The target is a translation elongation factor EFTu/EF1A C-terminal domain-containing protein from a Flavobacteriales bacterium, possibly a single domain of it: MSTSSEIFAQIAFLSTKNGGRSVPFGQGFSPKLVFDSSPCEYFTIFNLSDSDTLFPGDQIKLQLQIKGNPGIHLHKGASFILLEGQRTIGSGTIMDILSEQ

The starting binder is an antibody Fv: VH: DVQLQESGPSLVKPSQTLSLTCSVTGDSITKLVNSWIRKFPGNRLEYMGYVFGDDYTYYNPSLKSRISITRDTSKNQYYLDLNSVTTEDTATYYCANALLEYWGQGTLVTVSA VL: DIVLTQSPATLSVTPGNSVSLSCRASQSLNIIVHWYQQKSHESPRLLIKFASRLASGIPSRFSGSGSGTDFTLSINSVETEDFGMYFCQQERLNSITFGGGTKLEIK

Folding the sequences together gives this model.
Amino acid sequence: MSTSSEIFAQIAFLSTKNGGRSVPFGQGFSPKLVFDSSPCEYFTIFNLSDSDTLFPGDQIKLQLQIKGNPGIHLHKGASFILLEGQRTIGSGTIMDILSEQ
Amino acid sequence: DVQLQESGPSLVKPSQTLSLTCSVTGDSITKLVNSWIRKFPGNRLEYMGYVFGDDYTYYNPSLKSRISITRDTSKNQYYLDLNSVTTEDTATYYCANALLEYWGQGTLVTVSA
Amino acid sequence: DIVLTQSPATLSVTPGNSVSLSCRASQSLNIIVHWYQQKSHESPRLLIKFASRLASGIPSRFSGSGSGTDFTLSINSVETEDFGMYFCQQERLNSITFGGGTKLEIK
Repeated sequence: MSTSSEIFAQIAFLSTKNGGRSVPFGQGFSPKLVFDSSPCEYFTIFNLSDSDTLFPGDQIKLQLQIKGNPGIHLHKGASFILLEGQRTIGSGTIMDILSEQ
Repeated sequence: DVQLQESGPSLVKPSQTLSLTCSVTGDSITKLVNSWIRKFPGNRLEYMGYVFGDDYTYYNPSLKSRISITRDTSKNQYYLDLNSVTTEDTATYYCANALLEYWGQGTLVTVSA
Repeated sequence: DIVLTQSPATLSVTPGNSVSLSCRASQSLNIIVHWYQQKSHESPRLLIKFASRLASGIPSRFSGSGSGTDFTLSINSVETEDFGMYFCQQERLNSITFGGGTKLEIK
């Protein structure tokens, strides 16, 4: 059984020019998250509907799940990066924590 | 508890820049979403924008060419600049933070020739 | 941009009765909807965040429900201090808008 936390975060995606994704992304997009305070990678689930499309360079706020147990790293104001494979595709900061585990 | 106080002019002439300061006590503004909201005559609220994180800003698209929100973390203050005002910008201006959990008392700004 | 339509525009109620205030969105918001109260000569006050979470210090007679496009603020047994304006607000993705408000007044 995996544990998860649900957060509300501000996210800025890198533009394609700056090394981000070259294609849009939508429902089912599932990047890894790494807190600035830890090397651990966490699987995420973005709360997007089937009509939502995100683009490289977008700056947004949304609800997302973090799989696993980040412990002390999970707090309001925590900064993180988003990875697709080993490529950084964006960064963000936690605005609120909706639930833990 | 977080407390906020707006300060600035109560009267501004058309075409000038409206500049307001929000002074914050009780927590560091670096950890908070620092927002500006205004209320027009007739009880309509408009979310103007915020500054958060590593100086990321959001601006209401209707204001994007005219608005700037900045902060000075050493003074624990953040600021609103609204350029090229008209009488349609007459409103009560609020600062608020922590996803609008804490609000200032509001300041009425009148734009009049 | 996402339009929030609040209804009714004005709601008259006798204290002690219960009411429900509606907020309808032009697009799905999931649960990213918040509710505020503003009494005369006061700043707005956060009542409900994320559709149903009661804000700190808010009496339990207030509750919120809904997801997607239809959201409701309920006040069980309205008290005289509850009269004033009520606003819904959304902040999904890169859009932040308020509804037009509902005025709750004494019948």

The site spans target strand residues Phe8, Gln10, Gln59 to Gln63, Thr93 to Asp96 and Leu98, along with loop residues that include Asn47, Asp52, Leu54 and Lys76. At the start, the heavy chain lies against target Gln10, Gln59 and Met95, the light chain reaches Asp52 and Leu98, and both touch Phe8, Lys61 and Asp96. Residues are numbered sequentially along each chain, not by an antibody convention. All structures and binding effects described here are computed, and none has been measured.

## Candidate 1

Light-chain I31Q and R92Y together are predicted to impair binding severely. In the starting design, light-chain Ile31 in CDR-L1 grazes target Gln63, and light-chain Arg92 in CDR-L3 forms a salt bridge with target Asp52. The candidate cannot be placed on the target with confidence, so its contacts are unknown and neither replacement can be singled out. The starting design is kept.

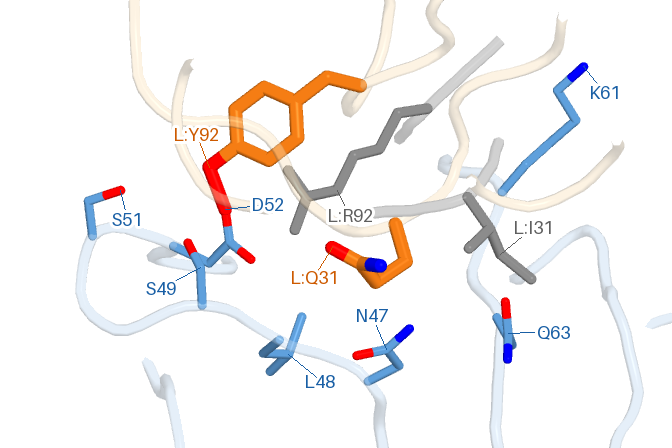
Light-chain R92Y and I31Q near target Asn47, Asp52, Lys61 and Gln63, with old side chains in gray, new ones in orange and target residues in blue. Only one of the repeated predictions is pictured each time, with dashes for its possible hydrogen bonds; only those that persist from model to model count as bonds in the text.

## Candidate 2

With heavy-chain V33E and light-chain R92Y, predicted affinity rises. Heavy-chain Val33 in CDR-H1 rests against target Met95, whereas the longer, acidic Glu33 forms a salt bridge with target Lys61. Light-chain Tyr92 gives up the arginine's salt bridge but both hydrogen-bonds to target Asp52 and packs against it. The new charge pair at Lys61 is a plausible source of the gain, though the two effects are not separated. Tyrosine at 92 is evidently acceptable in this setting. Both replacements are carried forward.

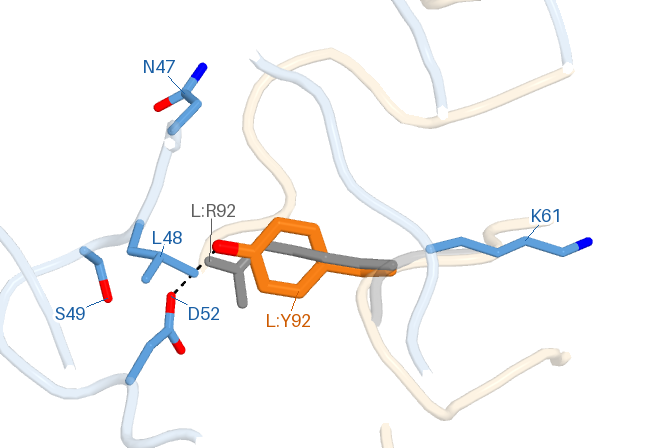
Light-chain R92Y beside target Asn47, Leu48, Ser49, Asp52 and Lys61.

## Candidate 3

Heavy-chain Y56F and L99H leave predicted affinity about where it is in the best design so far. In CDR-H2, heavy-chain Tyr56 lies against target Ala12 and Gln59, while Phe56, lacking the hydroxyl, contacts Ala12 and Gln10. In CDR-H3, heavy-chain His99 keeps the leucine's contact with target Phe8 but loses that with Met95. These shifts may be minor or may offset each other. Neither replacement is kept.

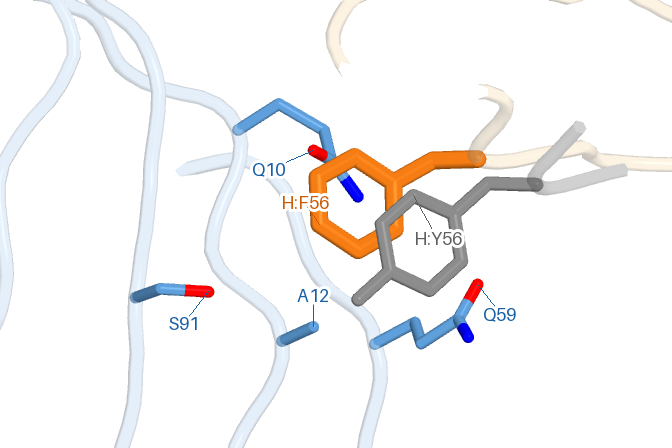
Heavy-chain Y56F with target Gln10, Ala12, Gln59 and Ser91.

## Candidate 4

Predicted affinity falls with heavy-chain Y50G and light-chain F50L. Heavy-chain Tyr50 in CDR-H2 hydrogen-bonds to target Gln10 and packs against Gln10 and Lys61, and glycine supplies none of this. Nearby heavy-chain Phe52 also loses its hold on target Gln10, Thr93 and Met95. In CDR-L2, light-chain Leu50 still meets target Phe8 and Asp96 but, unlike phenylalanine, misses Leu98.

Light-chain Asn30 and Ile31 pick up contacts with target Asn47, Gln63 and Leu98, apparently too little to make up for the two missing rings. Both replacements are dropped.

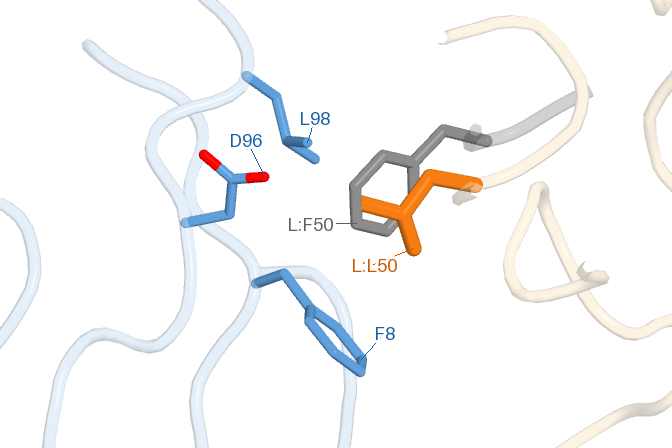
Light-chain F50L with target Phe8, Asp96 and Leu98.

## Candidate 5

Light-chain R53Q and E91D are predicted to improve binding. In CDR-L2, light-chain Arg53 hydrogen-bonds to the backbone of target Ile97 and packs against Leu98, whereas the neutral Gln53 bonds to the Leu98 backbone. In CDR-L3, light-chain Asp91 preserves the glutamate's salt bridge with target Lys61 and its contact with Phe8, and also packs against Lys61. Light-chain Leu93 gains a contact with target Leu54.

The shorter acid may let this loop sit closer to the target, although either replacement could account for the gain. Both join the best design so far.

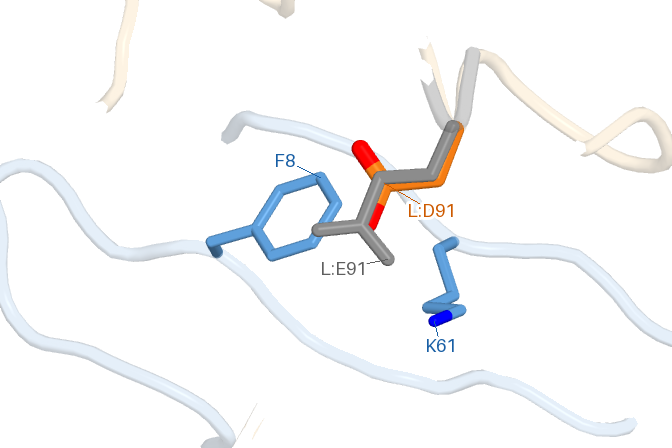
Light-chain E91D beside target Phe8 and Lys61.

## Candidate 6

The pair of light-chain F50Y and L93Y is predicted to impair binding. Light-chain Tyr50 retains the phenylalanine's contacts and adds a hydrogen bond to target Asp96. Light-chain Leu93 in CDR-L3 nestles among target Leu48, Asp52, Leu54 and Ile60 and makes a backbone-to-backbone hydrogen bond with Lys61. Tyr93 loses that bond and the Leu48 contact, bonding to the backbone of target Thr53 instead.

Several small contacts change elsewhere, but the disturbed backbone pairing is the likelier cost, perhaps because the ring fits poorly in the leucine's place. Neither replacement is retained.

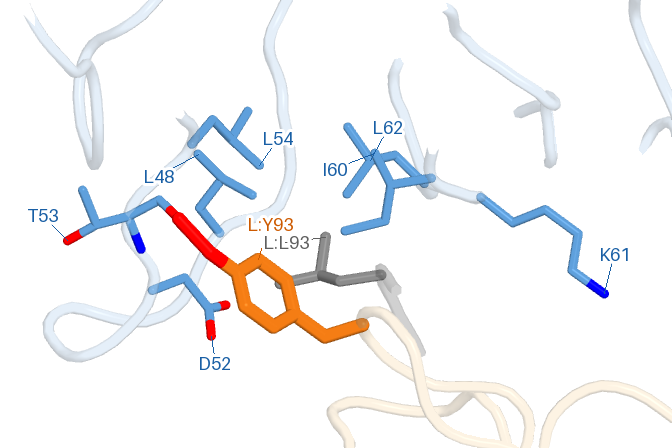
Light-chain L93Y among target Leu48, Asp52, Thr53, Leu54, Ile60 and Lys61.

## Candidate 7

With light-chain Y92H and I96W, predicted affinity falls sharply. In the best design so far, light-chain Tyr92 engages target Asp52, and light-chain Ile96, also in CDR-L3, only brushes target Lys61. The candidate yields no reliable binding geometry. Histidine may serve Asp52 less well, or the bulky tryptophan may crowd Lys61, but there are no contacts to test either idea. Both are discarded.

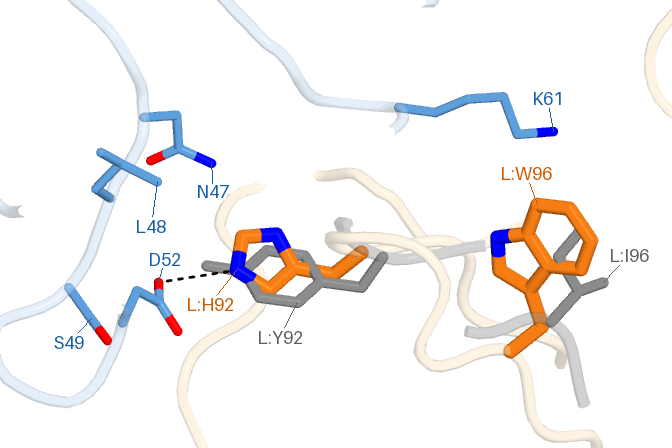
Light-chain Y92H and I96W near target Asn47, Ser49, Asp52 and Lys61.

## Candidate 8

Predicted affinity rises when heavy-chain Y56S is combined with light-chain V33L. Heavy-chain Ser56 trades the tyrosine's packing on target Ala12 and Gln59 for a hydrogen bond to Gln59, whose amide suits a small polar partner. Light-chain position 33 in CDR-L1 has no lasting target contact with either side chain, so any effect there is presumably indirect. Heavy-chain Leu32 now packs against target Lys76 and Met95, suggesting a subtle reseating of the Fv. The credit cannot be divided, and both replacements are carried forward.

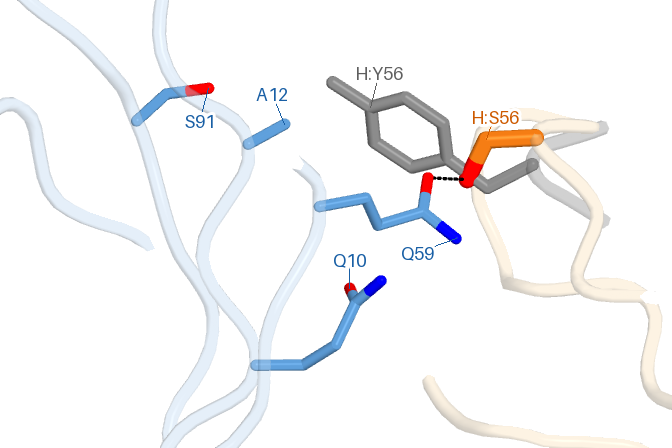
Heavy-chain Y56S with target Gln10, Ala12, Gln59 and Ser91.

## Candidate 9

Light-chain I31Q and S95R cause a large fall in predicted affinity. Light-chain Gln31 keeps the isoleucine's packing against target Gln63 and adds a hydrogen bond to it. Light-chain position 95 in CDR-L3 makes no persistent target contact as serine or arginine. Meanwhile, the backbone hydrogen bond from heavy-chain Thr57 to target Gln59 disappears. The contacts hardly explain so large a loss, though arginine might disturb the neighboring loops. Neither replacement is kept.

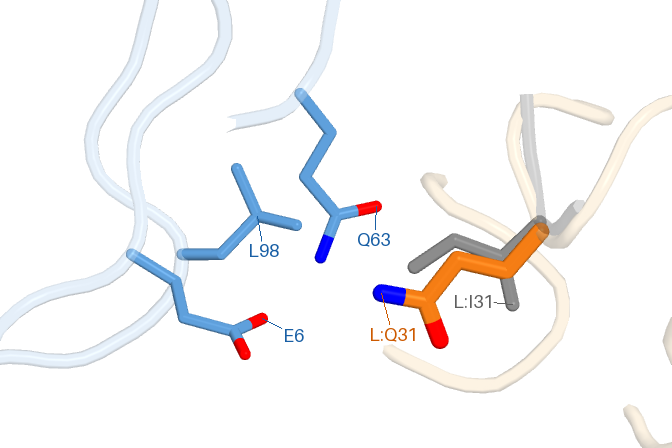
Light-chain I31Q with target Glu6, Gln63 and Leu98.

## Candidate 10

Heavy-chain A98E and light-chain A55L are predicted to leave binding essentially unchanged. Heavy-chain Ala98 in CDR-H3 just reaches target Met95, whereas Glu98 forms a salt bridge with target Lys76. Light-chain position 55 in CDR-L2 stays clear of the target in both forms. The new charge pair may only repay the cost of stripping water from its partners. The best design so far stands.

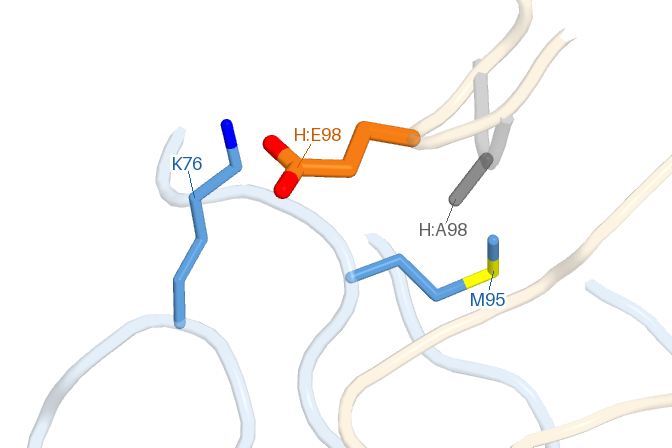
Heavy-chain A98E beside target Lys76 and Met95.

## Candidate 11

Together, light-chain L93V and N94G are predicted to impair binding greatly. Light-chain Val93 touches only target Leu48, losing the leucine's contacts with Asp52, Leu54 and Ile60 and its backbone hydrogen bond with Lys61. Light-chain position 94 lies at the fringe of target Ile60 as either asparagine or glycine. Heavy-chain Leu32 comes away from target Lys76 and Met95, and heavy-chain Tyr50 loses a hydrogen bond to Gln59.

Valine may be too short for this hollow, and glycine may loosen the loop. As in candidate 6, a loss accompanies the broken backbone pairing. Both replacements are dropped.

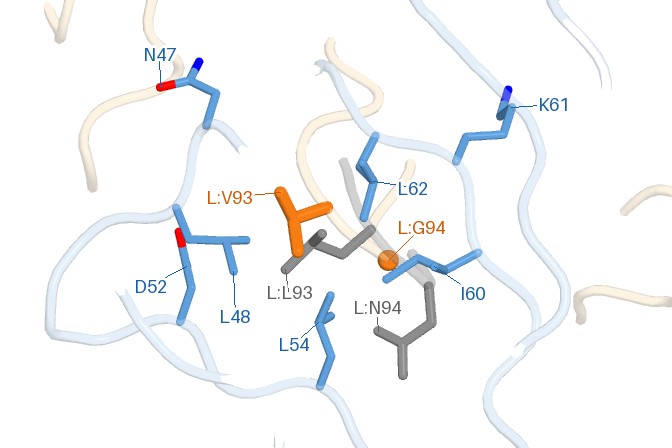
Light-chain L93V and N94G among target Leu48, Asp52, Leu54, Ile60 and Lys61.

## Candidate 12

Predicted affinity holds roughly steady with heavy-chain K31S and light-chain I31Q. Heavy-chain Ser31 in CDR-H1 gives up the lysine's marginal contact with target Thr93. Light-chain Gln31 again adds a hydrogen bond to target Gln63, and light-chain Asn30 packs against target Asn47.

Glutamine thus appears tolerated in this background, which points to light-chain S95R as the main cost in candidate 9 and leaves candidate 1 unexplained. Neither replacement is adopted.

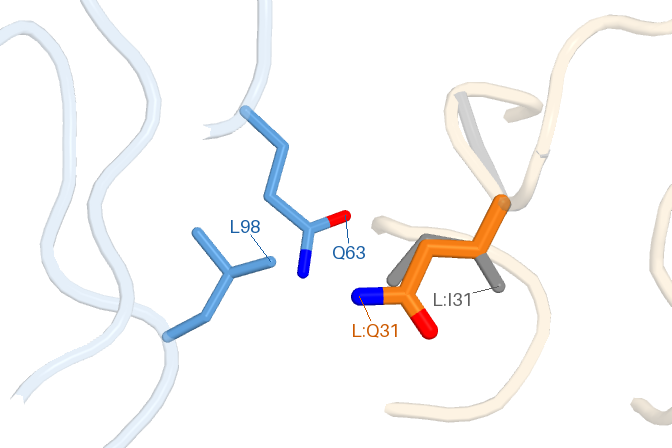
Light-chain I31Q with target Gln63 and Leu98.

## Candidate 13

With heavy-chain Y58G and light-chain S95R, predicted affinity falls steeply. Heavy-chain Tyr58 in CDR-H2 only skims target Gln59, and glycine loses even that. Light-chain Arg95 again finds no target partner. Light-chain Asn94 gains contacts with target Gln59 and Ile60, and heavy-chain Leu99 with Lys61, but heavy-chain Leu32 and Glu33 both leave Met95, and Leu32 also leaves Lys76.

A second large loss with Arg95 strengthens the suspicion that it acts indirectly, although removing the tyrosine ring may contribute. Both replacements are set aside.

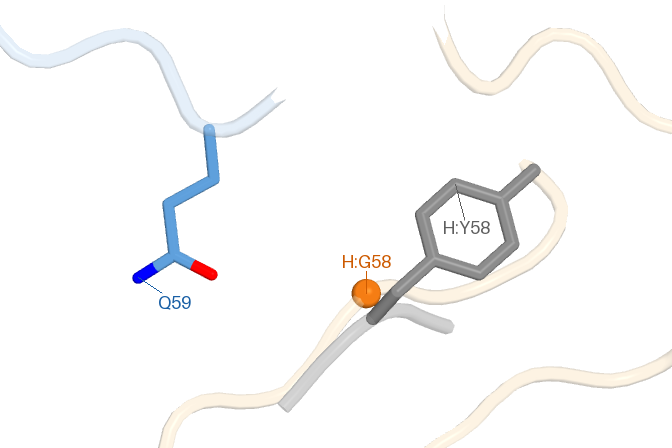
Heavy-chain Y58G beside target Gln59.

## Candidate 14

Light-chain Q27P and I32L, both in CDR-L1, are predicted to impair binding markedly. Light-chain Pro27 loses the glutamine's faint contact with target Asp52, while light-chain Leu32 packs against target Phe8 as isoleucine does. The notable change is at light-chain Asp91, which loses both its salt bridge and its packing with target Lys61. Proline's constrained backbone or leucine's different branching may displace the adjacent CDR-L3. Neither is carried forward.

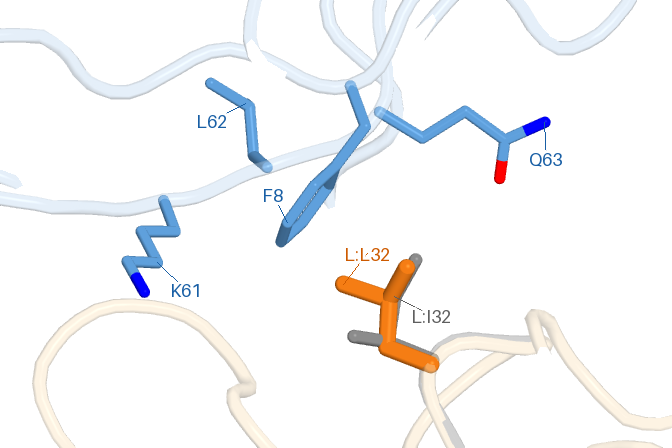
Light-chain I32L with target Phe8, Lys61, Leu62 and Gln63.

## Candidate 15

A large fall in predicted affinity follows heavy-chain E33Y and L99V. In the best design so far, heavy-chain Glu33 pairs with target Lys61 and packs against Met95, and heavy-chain Leu99 covers target Phe8, Met95 and Asp96. No dependable placement emerges for the candidate. Tyrosine removes the charge and adds bulk, while valine shortens the reach toward the hydrophobic patch, so either could be responsible. Both are discarded.

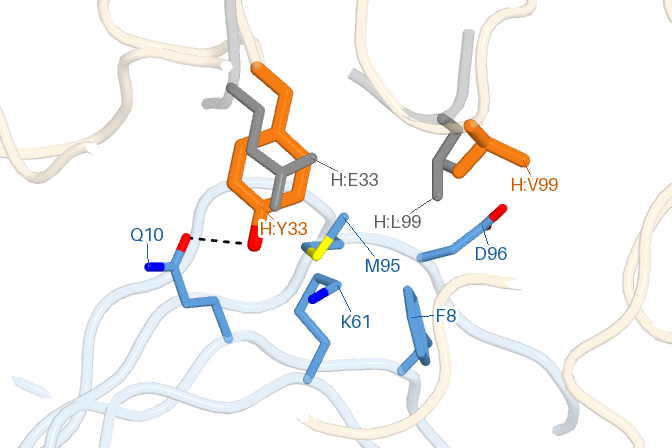
Heavy-chain E33Y and L99V near target Phe8, Gln10, Lys61, Met95 and Asp96.

## The resulting design

Candidate 8 is the best overall, carrying heavy-chain V33E and Y56S and light-chain V33L, R53Q, E91D and R92Y. Its predicted affinity is far above that of the starting design, and its interface is modelled with confidence.

Its sequences are: VH: DVQLQESGPSLVKPSQTLSLTCSVTGDSITKLENSWIRKFPGNRLEYMGYVFGDDSTYYNPSLKSRISITRDTSKNQYYLDLNSVTTEDTATYYCANALLEYWGQGTLVTVSA VL: DIVLTQSPATLSVTPGNSVSLSCRASQSLNIILHWYQQKSHESPRLLIKFASQLASGIPSRFSGSGSGTDFTLSINSVETEDFGMYFCQQDYLNSITFGGGTKLEIK

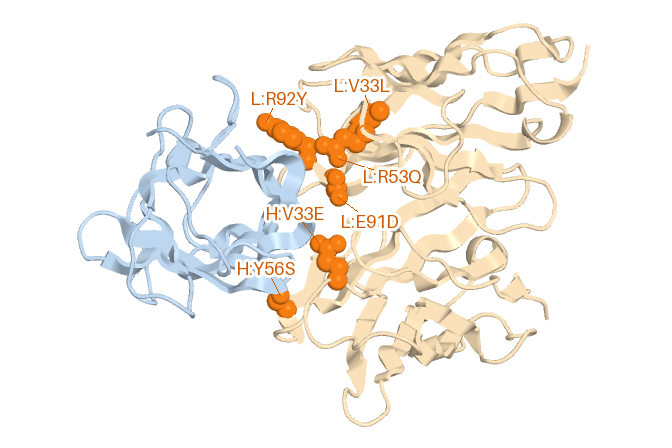
The whole final complex, with the target in pale blue, the binder in pale orange and side chains that differ from the start as orange spheres.

## What the predictions favor

Because replacements come in pairs, preferences at single positions are inferences. The predictions favor a binder organized around target Lys61, with acids at heavy-chain 33 and light-chain 91 and a backbone hydrogen bond from light-chain Leu93. Leucine there also fits against target Leu54 and Ile60, and designs with tyrosine or valine fare worse.

Target Phe8, Met95 and Leu98 suit nonpolar cover from heavy-chain Leu32 and Leu99 and light-chain Ile32 and Phe50. The polar positions suit matching partners: heavy-chain Tyr50 for target Gln10 and Gln59, heavy-chain Ser56 and the Thr57 backbone for Gln59, light-chain Tyr92 for Asp52, and light-chain Lys49 for Asp96.

The predictions disfavor arginine at light-chain 95, glycine in place of the CDR-H2 tyrosines, and loop changes that pull light-chain Asp91 or Leu93 away from target Lys61. Extra polar bonds to target Gln63 or Lys76 bring no evident predicted gain, so preserving the arrangement around Lys61 takes priority.